# Designing a minibinder for an IS200/IS605 family transposase

The target is a bacterial IS200/IS605 family transposase.

Target sequence: MANTYTQIYIQIVFATSERVASVPERHTDRVYRYITGIVQESGHKLIAINGMPDHVHVLIGYNPSQSLSDLVRDVKCDSTKFINDNRLGIGRFAWQEGYGAFSYARSQLDAVAKYIMNQRDHHRVRSFRDEYVEMLRKFDVAFDDRYLFKWRDSCPAPDGAD

Starting binder: MSEADIALEGKKYLEKKFGVDVGIANYKGKPIFFAANAPESQDDILKEEIKKFLEKKKQKKFYLVITRKKKLYVYEL

Predicted starting complex, target first:
Amino acid sequence: MANTYTQIYIQIVFATSERVASVPERHTDRVYRYITGIVQESGHKLIAINGMPDHVHVLIGYNPSQSLSDLVRDVKCDSTKFINDNRLGIGRFAWQEGYGAFSYARSQLDAVAKYIMNQRDHHRVRSFRDEYVEMLRKFDVAFDDRYLFKWRDSCPAPDGAD
Amino acid sequence: MSEADIALEGKKYLEKKFGVDVGIANYKGKPIFFAANAPESQDDILKEEIKKFLEKKKQKKFYLVITRKKKLYVYEL
């Protein structure tokens, strides 16, 4: 809209289903490209996207013309169809319900983008669970462990196995 | 300089030079640049400029993805 000016930056985090396939690393570029297309077509700015087989981080310049929940629903629904139609996952792919969203000031964007780009190094020794709980605590978000993402038990898809 | 630093600097370089929004990702050690809505006439100069920038950083391989409406144009260099 011509008269609307915003600087709203959001990191969105969501996870694959714990019972079914993750996206093997050899296919993540196709998934990131597809999600990027959805975000940009919806009128948001894609700043950074990266993840691991069990989760994805997306940093956006948020356009308030669309609710955040509607954007995340569109990303999940359309990317699920894309992944399954092209058999990019191991088995029938699905995302878990829910997402995390964390806002940032413009001065923080470089650090957050670099953090997102370094996901592989981050998770050499740290689980997604530990990362996500740390983010919730840093942002002072109250949570109940019973209602977080369902974590893969001690046998996640190995980092770099793909 | 880290791969993340190089990707972030490349993003900023393209944004400043061409006035387009650029997102970043990484795939198998290669940066991906997502240039939004670049005019079709600029594809070759975009490719040349980011290639030149990254060669100075000793990063010879990358992906450039140009998004136009509902289409993606993928260049591996």

None of these binders has been made or tested; all structures and binding effects are computed predictions.

## The binder's strands

Step 1. For tighter binding, is a binder with Ile24 to Tyr, Ala25 to Ser and Lys69 to Leu worth synthesizing?

Result: No, it is predicted to bind far worse than the baseline, meaning the best design so far. Position 24, in the binder's first strand, pairs its backbone with target Ile47 and Ile49. Tyrosine keeps that pairing but trades contact with target Ala48 for Ala113, so the ring may fit poorly. Ser25 adds a hydrogen bond to target Ile49, while loop position 69 still only grazes the target.

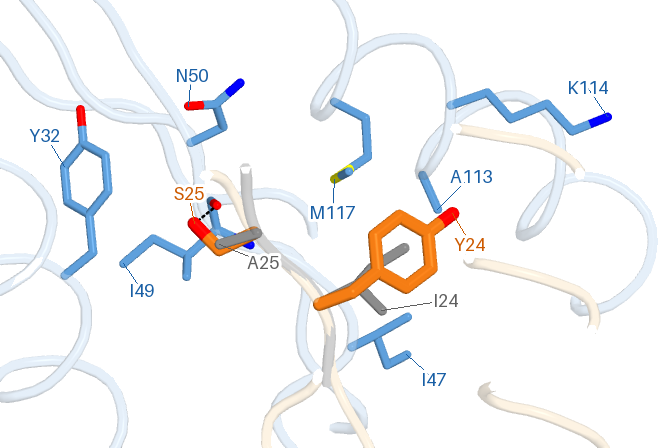
Ile24 to Tyr and Ala25 to Ser near target Ile47, Ile49 and Met117, with old side chains gray, new ones orange and target residues blue. Here and below, any dashes link polar atoms that lie close in one sampled model; the description keeps to bonds found in a majority of the models.

Step 2. Is the binder improved by Ala4 to Met, Gly23 to His and Phe34 to Ile?

Result: It appears not; predicted binding worsens sharply. No reliable pose emerges, so the cause is unclear. In the baseline, Ala4 in the first helix touches target Lys114, Gly23 lies beside the paired backbone, and second-strand Phe34 covers target Tyr32, Arg33, Thr36 and Ile49.

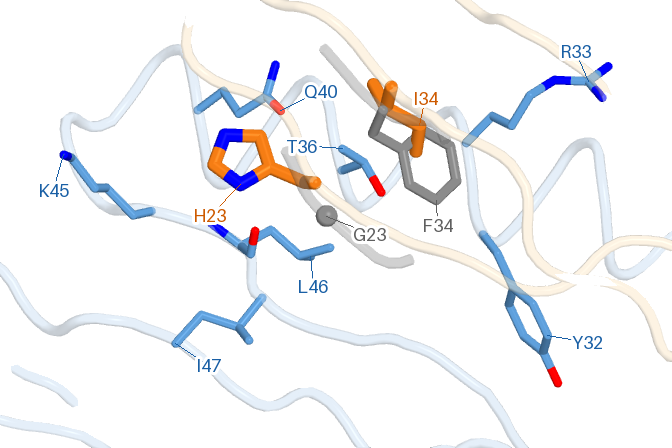
Phe34 to Ile and Gly23 to His near target Arg33, Thr36 and Leu46.

Step 3. What do Ala25 to Ser and Lys70 to Gly do to the strength of the complex?

Result: They are predicted to strengthen it, and both enter the baseline. Ser25 still rests on target Ile49 and adds a hydrogen bond to its backbone. Loop residue Lys70 hardly reached target Glu41, whereas flexible glycine bonds to it through the backbone. Either could help.

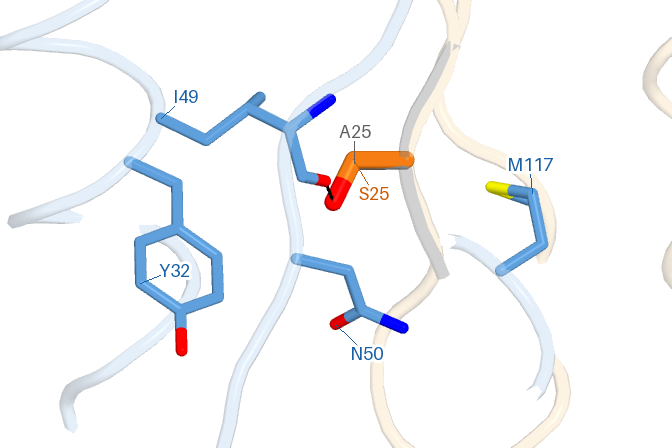
Ala25 to Ser near target Ile49 and Asn50.

Step 4. Is the variant with Lys12 to Gln, Tyr27 to His and Phe34 to Tyr predicted to bind more strongly?

Result: No, it appears comparable, and the baseline stays. In the first helix, position 12 exchanges its salt bridge with target Asp110 for a hydrogen bond. His27, in the first strand, bonds to the backbone of target Glu25 instead of Arg26. Tyr34 preserves phenylalanine's contacts.

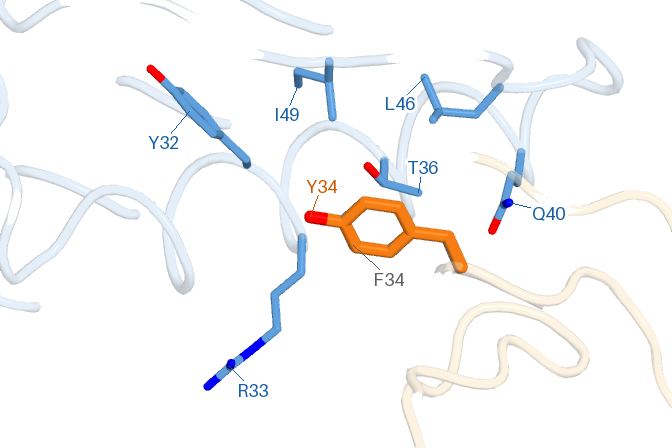
Phe34 to Tyr near target Arg33, Thr36 and Ile49.

## The first strand and the loop before it

Step 5. Would Asp21 to Arg, Ser25 to Gly and Tyr27 to His merit synthesis as a tighter binder?

Result: Probably not; predicted binding looks unchanged. Loop position 21 leaves target Lys45, perhaps through charge repulsion, Gly25 loses serine's hydrogen bond, and His27 again bonds to target Glu25. Either the lost contacts matter little, or new ones, such as binder Tyr63 against target Asp29, compensate.

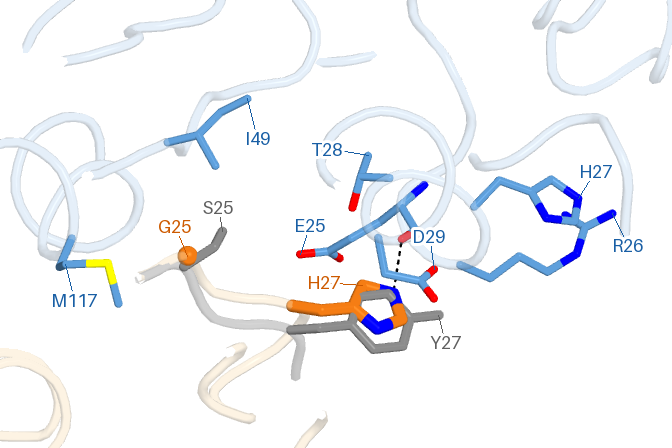
Tyr27 to His and Ser25 to Gly near target Glu25, Asp29 and Ile49.

Step 6. Do Ser25 to His and Leu72 to Tyr improve the binder?

Result: Apparently not; modelled binding worsens. His25 gains target Tyr32 and Asn50, and fourth-strand Tyr72 lies against target Arg33 as leucine did. However, binder Phe34 loses target Ile49 and binder Val74 loses target Arg33, suggesting that the bigger side chains displace their neighbors.

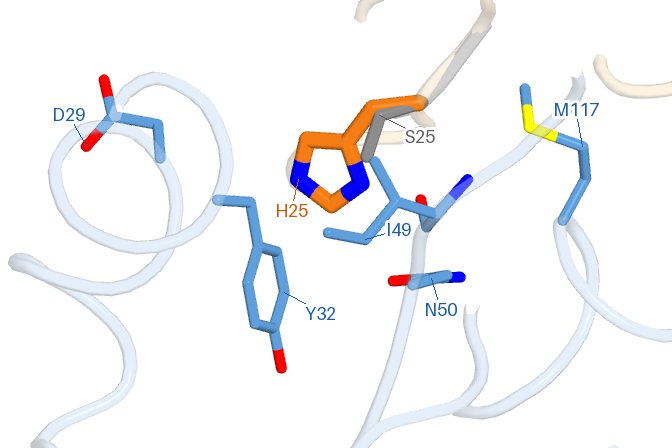
Ser25 to His near target Tyr32, Ile49 and Asn50.

Step 7. How do Ala7 to Leu, Asp21 to Gln and Gly70 to Tyr affect the complex?

Result: They weaken it greatly in the prediction. Leu7, in the first helix, reaches target Met117, and Gln21 adds hydrogen bonds to target Gln40 and Leu46. But Tyr70 forfeits glycine's bond to target Glu41, and binder Tyr27 slips off target Arg26 and Asp29. Those losses may outweigh the gains.

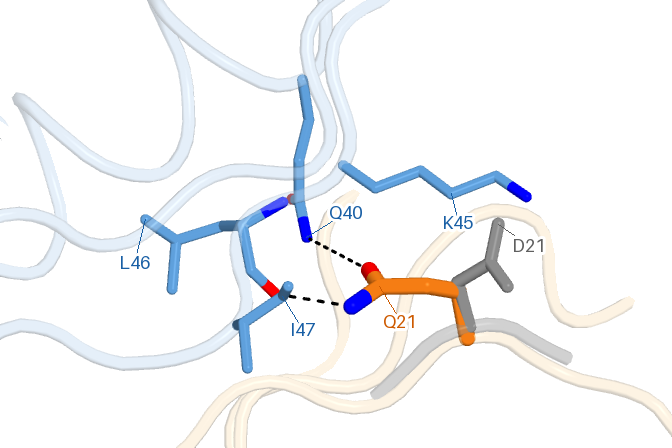
Asp21 to Gln near target Gln40, Lys45 and Leu46.

Step 8. Should we expect stronger binding from Asp21 to Tyr, Asn26 to His and Ala36 to Val?

Result: No, much weaker binding is predicted. Tyr21 spreads across target Lys45, Leu46 and Ile47, and second-strand Val36 keeps touching target Gln40. His26 loses asparagine's hydrogen bond to the backbone of target Met117, and binder Gly23 unpairs from target Leu46. Extra packing may not replace those bonds.

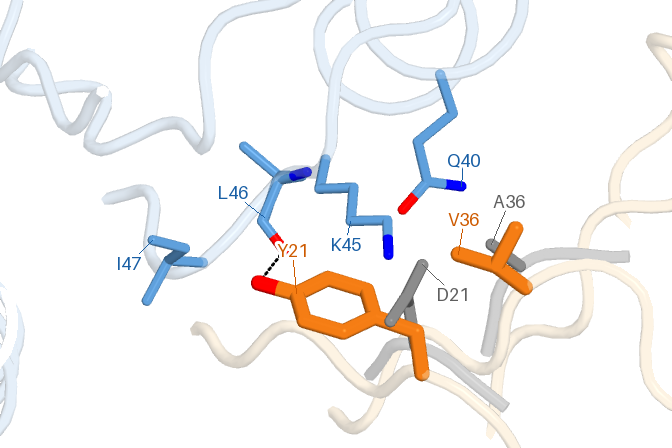
Asp21 to Tyr and Ala36 to Val near target Gln40, Lys45 and Leu46.

Step 9. Is a variant with Asp21 to Trp, Tyr27 to Arg and Lys69 to Asp worth making for tighter binding?

Result: No, it is expected to bind worse. Trp21 stays against target Lys45, while Asp69 loses lysine's faint contact with target Glu41, a like charge. Arg27 gains a salt bridge with target Asp29 but no longer lies against target Arg26. These contacts do not clearly explain the decline.

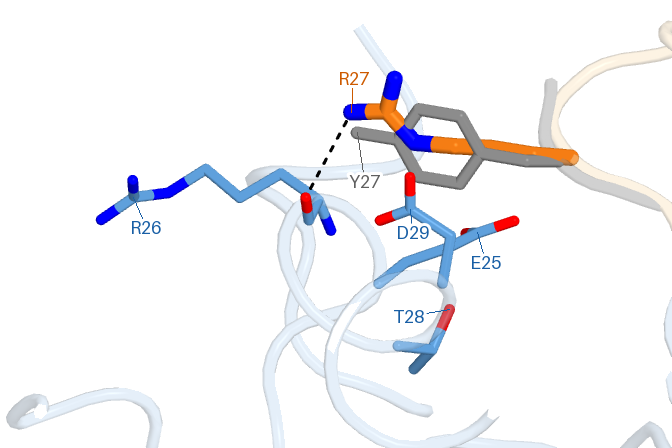
Tyr27 to Arg near target Arg26 and Asp29.

## Around binder positions 24 and 34

Step 10. Is the binder improved by Ile24 to Leu and Asn26 to Asp?

Result: It appears not; predicted binding falls. Leu24 keeps the strand pairing but loses target Ala48, so side-chain shape may matter even at equal size. Asp26 gives up target Met117 for a salt bridge with target Arg120, and binder Gly23 again unpairs.

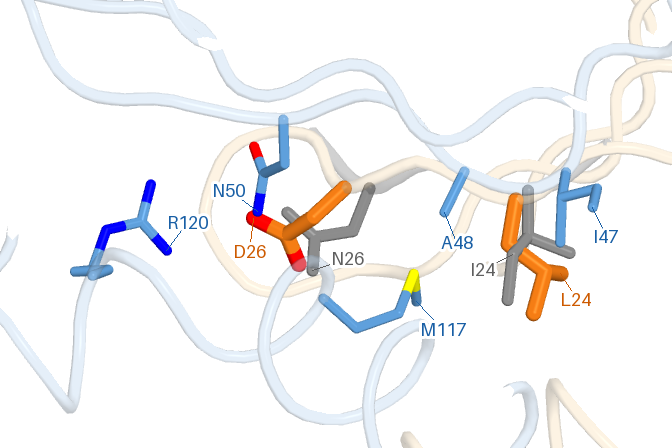
Ile24 to Leu and Asn26 to Asp near target Ala48, Met117 and Arg120.

Step 11. What do Ile24 to Phe and Phe34 to Gln do to binding strength?

Result: They are predicted to weaken it severely. The complex has no dependable pose to inspect. Phe24 may crowd the space by target Ala48 and Met117, while polar Gln34 removes the ring that covered target Thr36 and Ile49.

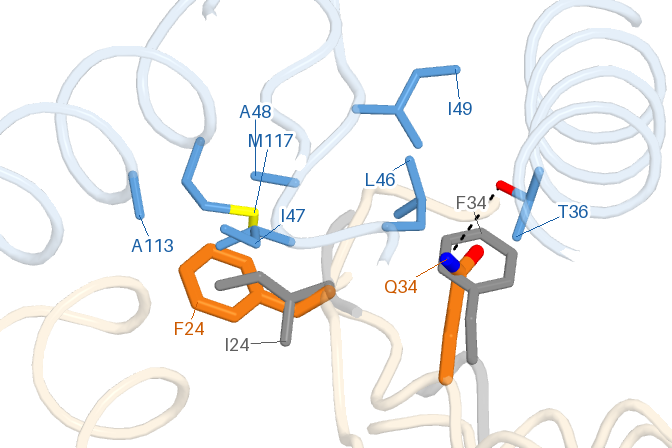
Ile24 to Phe and Phe34 to Gln near target Thr36, Ala48 and Ile49.

Step 12. Is the variant with Lys11 to Met, Ile24 to Tyr and Ser25 to Thr predicted to bind more tightly?

Result: No, it appears far weaker. Again the pose is too uncertain to read. Lys11, in the first helix, only brushed target Ile47, whereas the other edits enlarge adjacent residues in the paired strand, a likelier source of trouble.

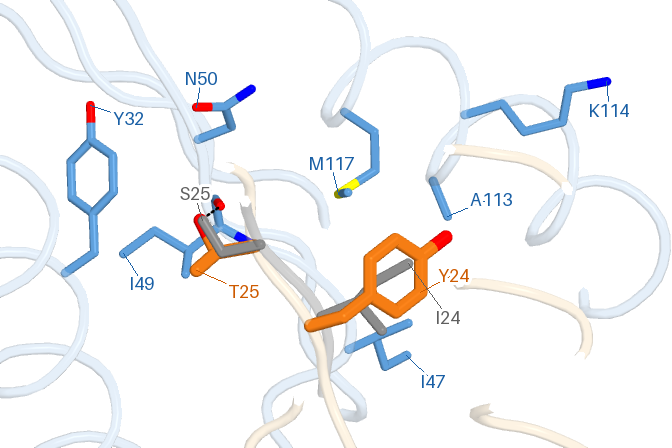
Ile24 to Tyr and Ser25 to Thr near target Ile47, Ile49 and Met117.

Step 13. If tighter binding is the goal, do Ala7 to Lys and Phe34 to Ile deserve synthesis?

Result: No, predicted binding is worse. Lys7 reaches target Met117, but binder Ala4 loses it. Ile34 holds target Thr36 while dropping Arg33 and Ile49, which suggests that spanning this patch takes a broad ring.

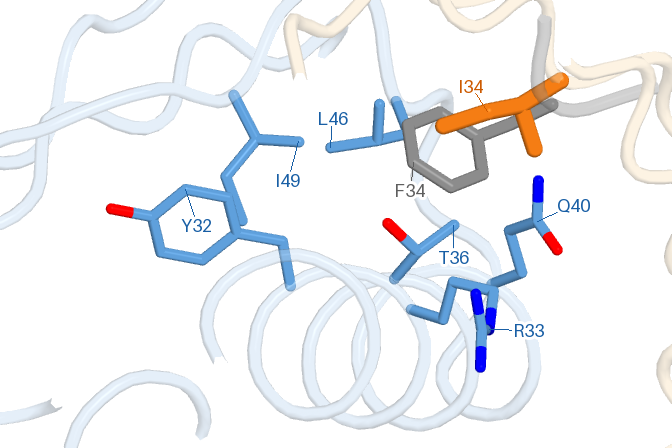
Phe34 to Ile near target Arg33, Thr36 and Ile49.

Step 14. Do Ile24 to Tyr and Leu72 to Phe make a better binder?

Result: It seems not; computed binding drops steeply. Phe72 keeps target Arg33 and adds Gly37. Tyr24 once more trades target Ala48 for Ala113. Every variant with a ring at position 24 has fared much worse, implicating bulk there, though that edit never comes alone.

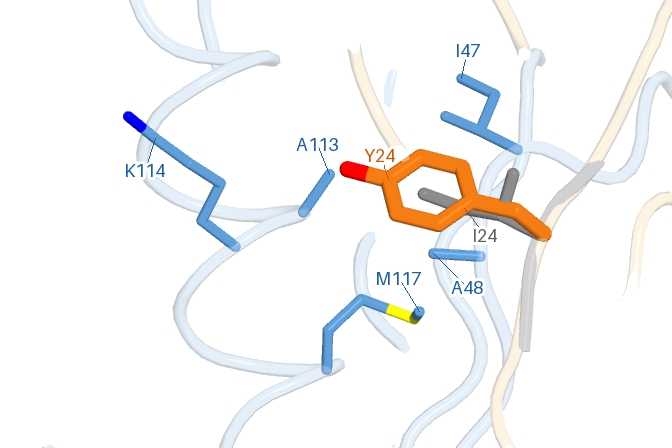
Ile24 to Tyr near target Ala48, Ala113 and Met117.

## The sheet and the helices

Step 15. What is the effect of Lys11 to Glu, Phe34 to Tyr and Thr67 to Glu on the complex?

Result: The prediction is a much weaker complex. Glu11 has no lasting contact, and Tyr34 misses target Ile49. In the third strand, Glu67 loses threonine's hydrogen bond to target Gln40 and sits near target Glu41. Since Tyr34 was tolerated earlier, repulsion between these glutamates is a plausible cause.

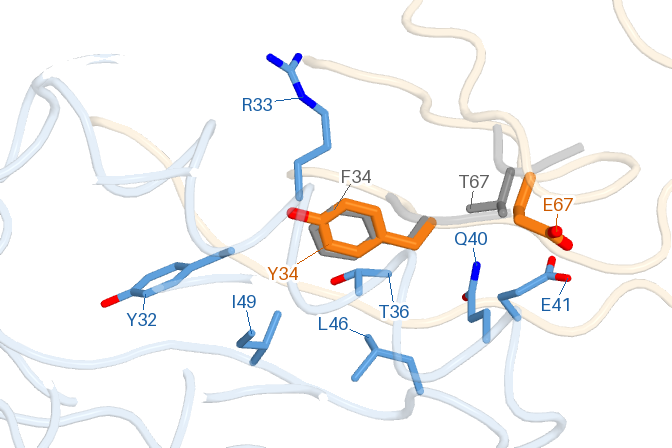
Phe34 to Tyr and Thr67 to Glu near target Thr36, Gln40 and Glu41.

Step 16. Is stronger binding predicted for Lys16 to Glu, Gly23 to Ser and Glu40 to Phe?

Result: No, binding appears much weaker. Binder helix positions 16 and 40 make no stable target contact before or after. Ser23 touches target Leu46 but loses glycine's backbone pairing with it, so even a small side chain may be too much here.

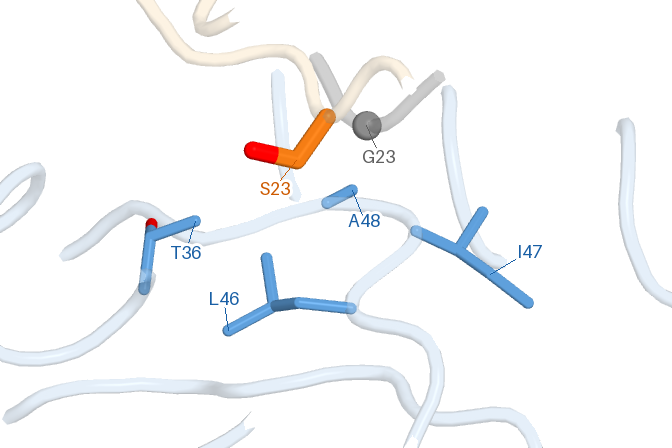
Gly23 to Ser near target Leu46 and Ile47.

Step 17. Is a binder with Ser25 to Trp, Lys28 to Ser and Ile32 to Lys worth synthesizing for higher affinity?

Result: No, it is predicted to bind far worse. Trp25 loses serine's hydrogen bond and reaches target Arg33, possibly displacing binder Phe34, which loses that contact. Loop position 28 and second-strand position 32 only skim the target in either form.

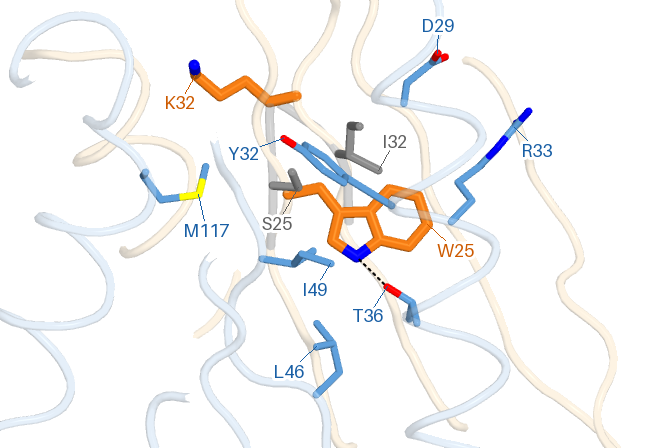
Ser25 to Trp and Ile32 to Lys near target Arg33, Ile49 and Met117.

Step 18. Is the binder improved by Tyr13 to Phe, Phe34 to Tyr and Thr67 to Asn?

Result: It appears so; predicted binding improves, and all three edits join the baseline. Position 13, in the first helix, has no stable target contact, and Tyr34 keeps phenylalanine's partners. Asn67 hydrogen-bonds to both target Gln40 and Glu41, where threonine bonded only to Gln40. Its neutral amide is the likeliest contributor, though it is not tested alone.

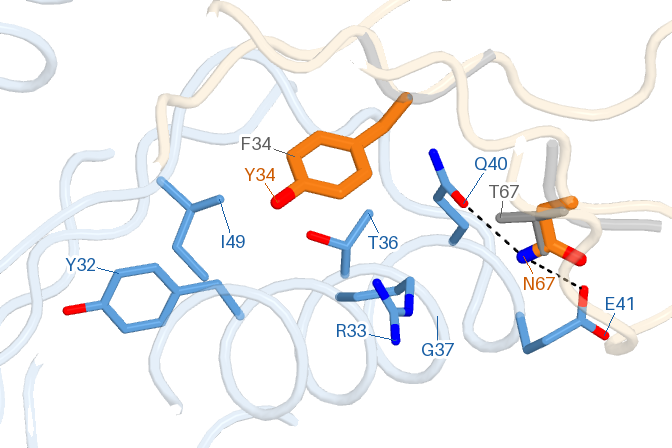
Phe34 to Tyr and Thr67 to Asn near target Arg33, Gln40 and Glu41.

Step 19. What do Tyr34 to Phe and Ala36 to Asp do to the strength of the complex?

Result: Nothing notable is predicted, so the baseline stays. Phe34 makes the same contacts as tyrosine, suggesting that the hydroxyl matters little. Asp36 still touches target Gln40, and its nearness to negatively charged target Glu41 has no evident cost.

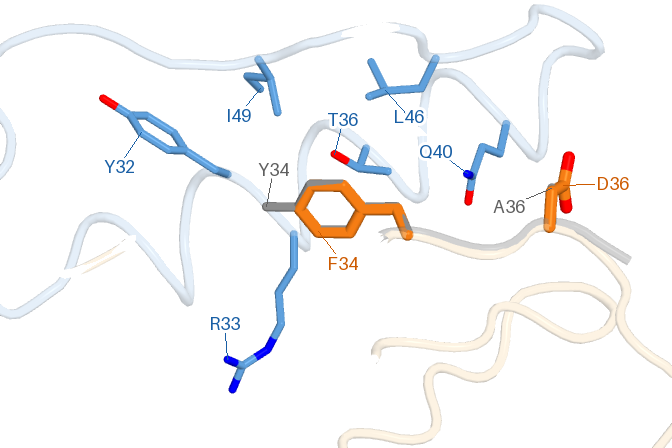
Tyr34 to Phe and Ala36 to Asp near target Thr36, Gln40 and Ile49.

## What this target wants from a binder

The best design comes from step 18 and carries Tyr13 to Phe, Ala25 to Ser, Phe34 to Tyr, Thr67 to Asn and Lys70 to Gly. Its interface is modelled with confidence, and it is predicted to bind far better than the starting binder.

Final binder: MSEADIALEGKKFLEKKFGVDVGISNYKGKPIFYAANAPESQDDILKEEIKKFLEKKKQKKFYLVINRKGKLYVYEL

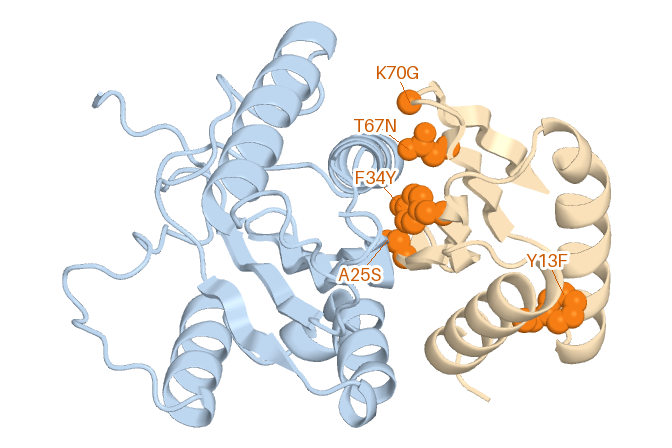
The final complex, with the target pale blue, the binder pale orange and side chains that differ from the start as orange spheres.

The predictions favor a binder strand paired with target Leu46, Ile47 and Ile49. It works best with glycine at 23, isoleucine at 24, a small residue such as serine at 25, and asparagine at 26 for target Asn50 and Met117. Binder position 27 accepts tyrosine or histidine beside target Asp29, and position 34 suits phenylalanine or tyrosine over target Arg33, Thr36 and Ile49.

Near target Gln40 and Glu41, the predictions favor a neutral hydrogen-bonding residue such as asparagine at binder position 67, with glycine at 70. The binder's first helix completes the interface, with Ala4 and Leu8 packed against the target and Asp5 and Lys12 forming salt bridges to target Lys114 and Asp110.

Because edits come in groups, these preferences are inferences. The predictions argue against bulk at binder positions 23 to 25, removing the ring at 34, placing glutamate at 67, and gaining side-chain contacts at the expense of backbone hydrogen bonds.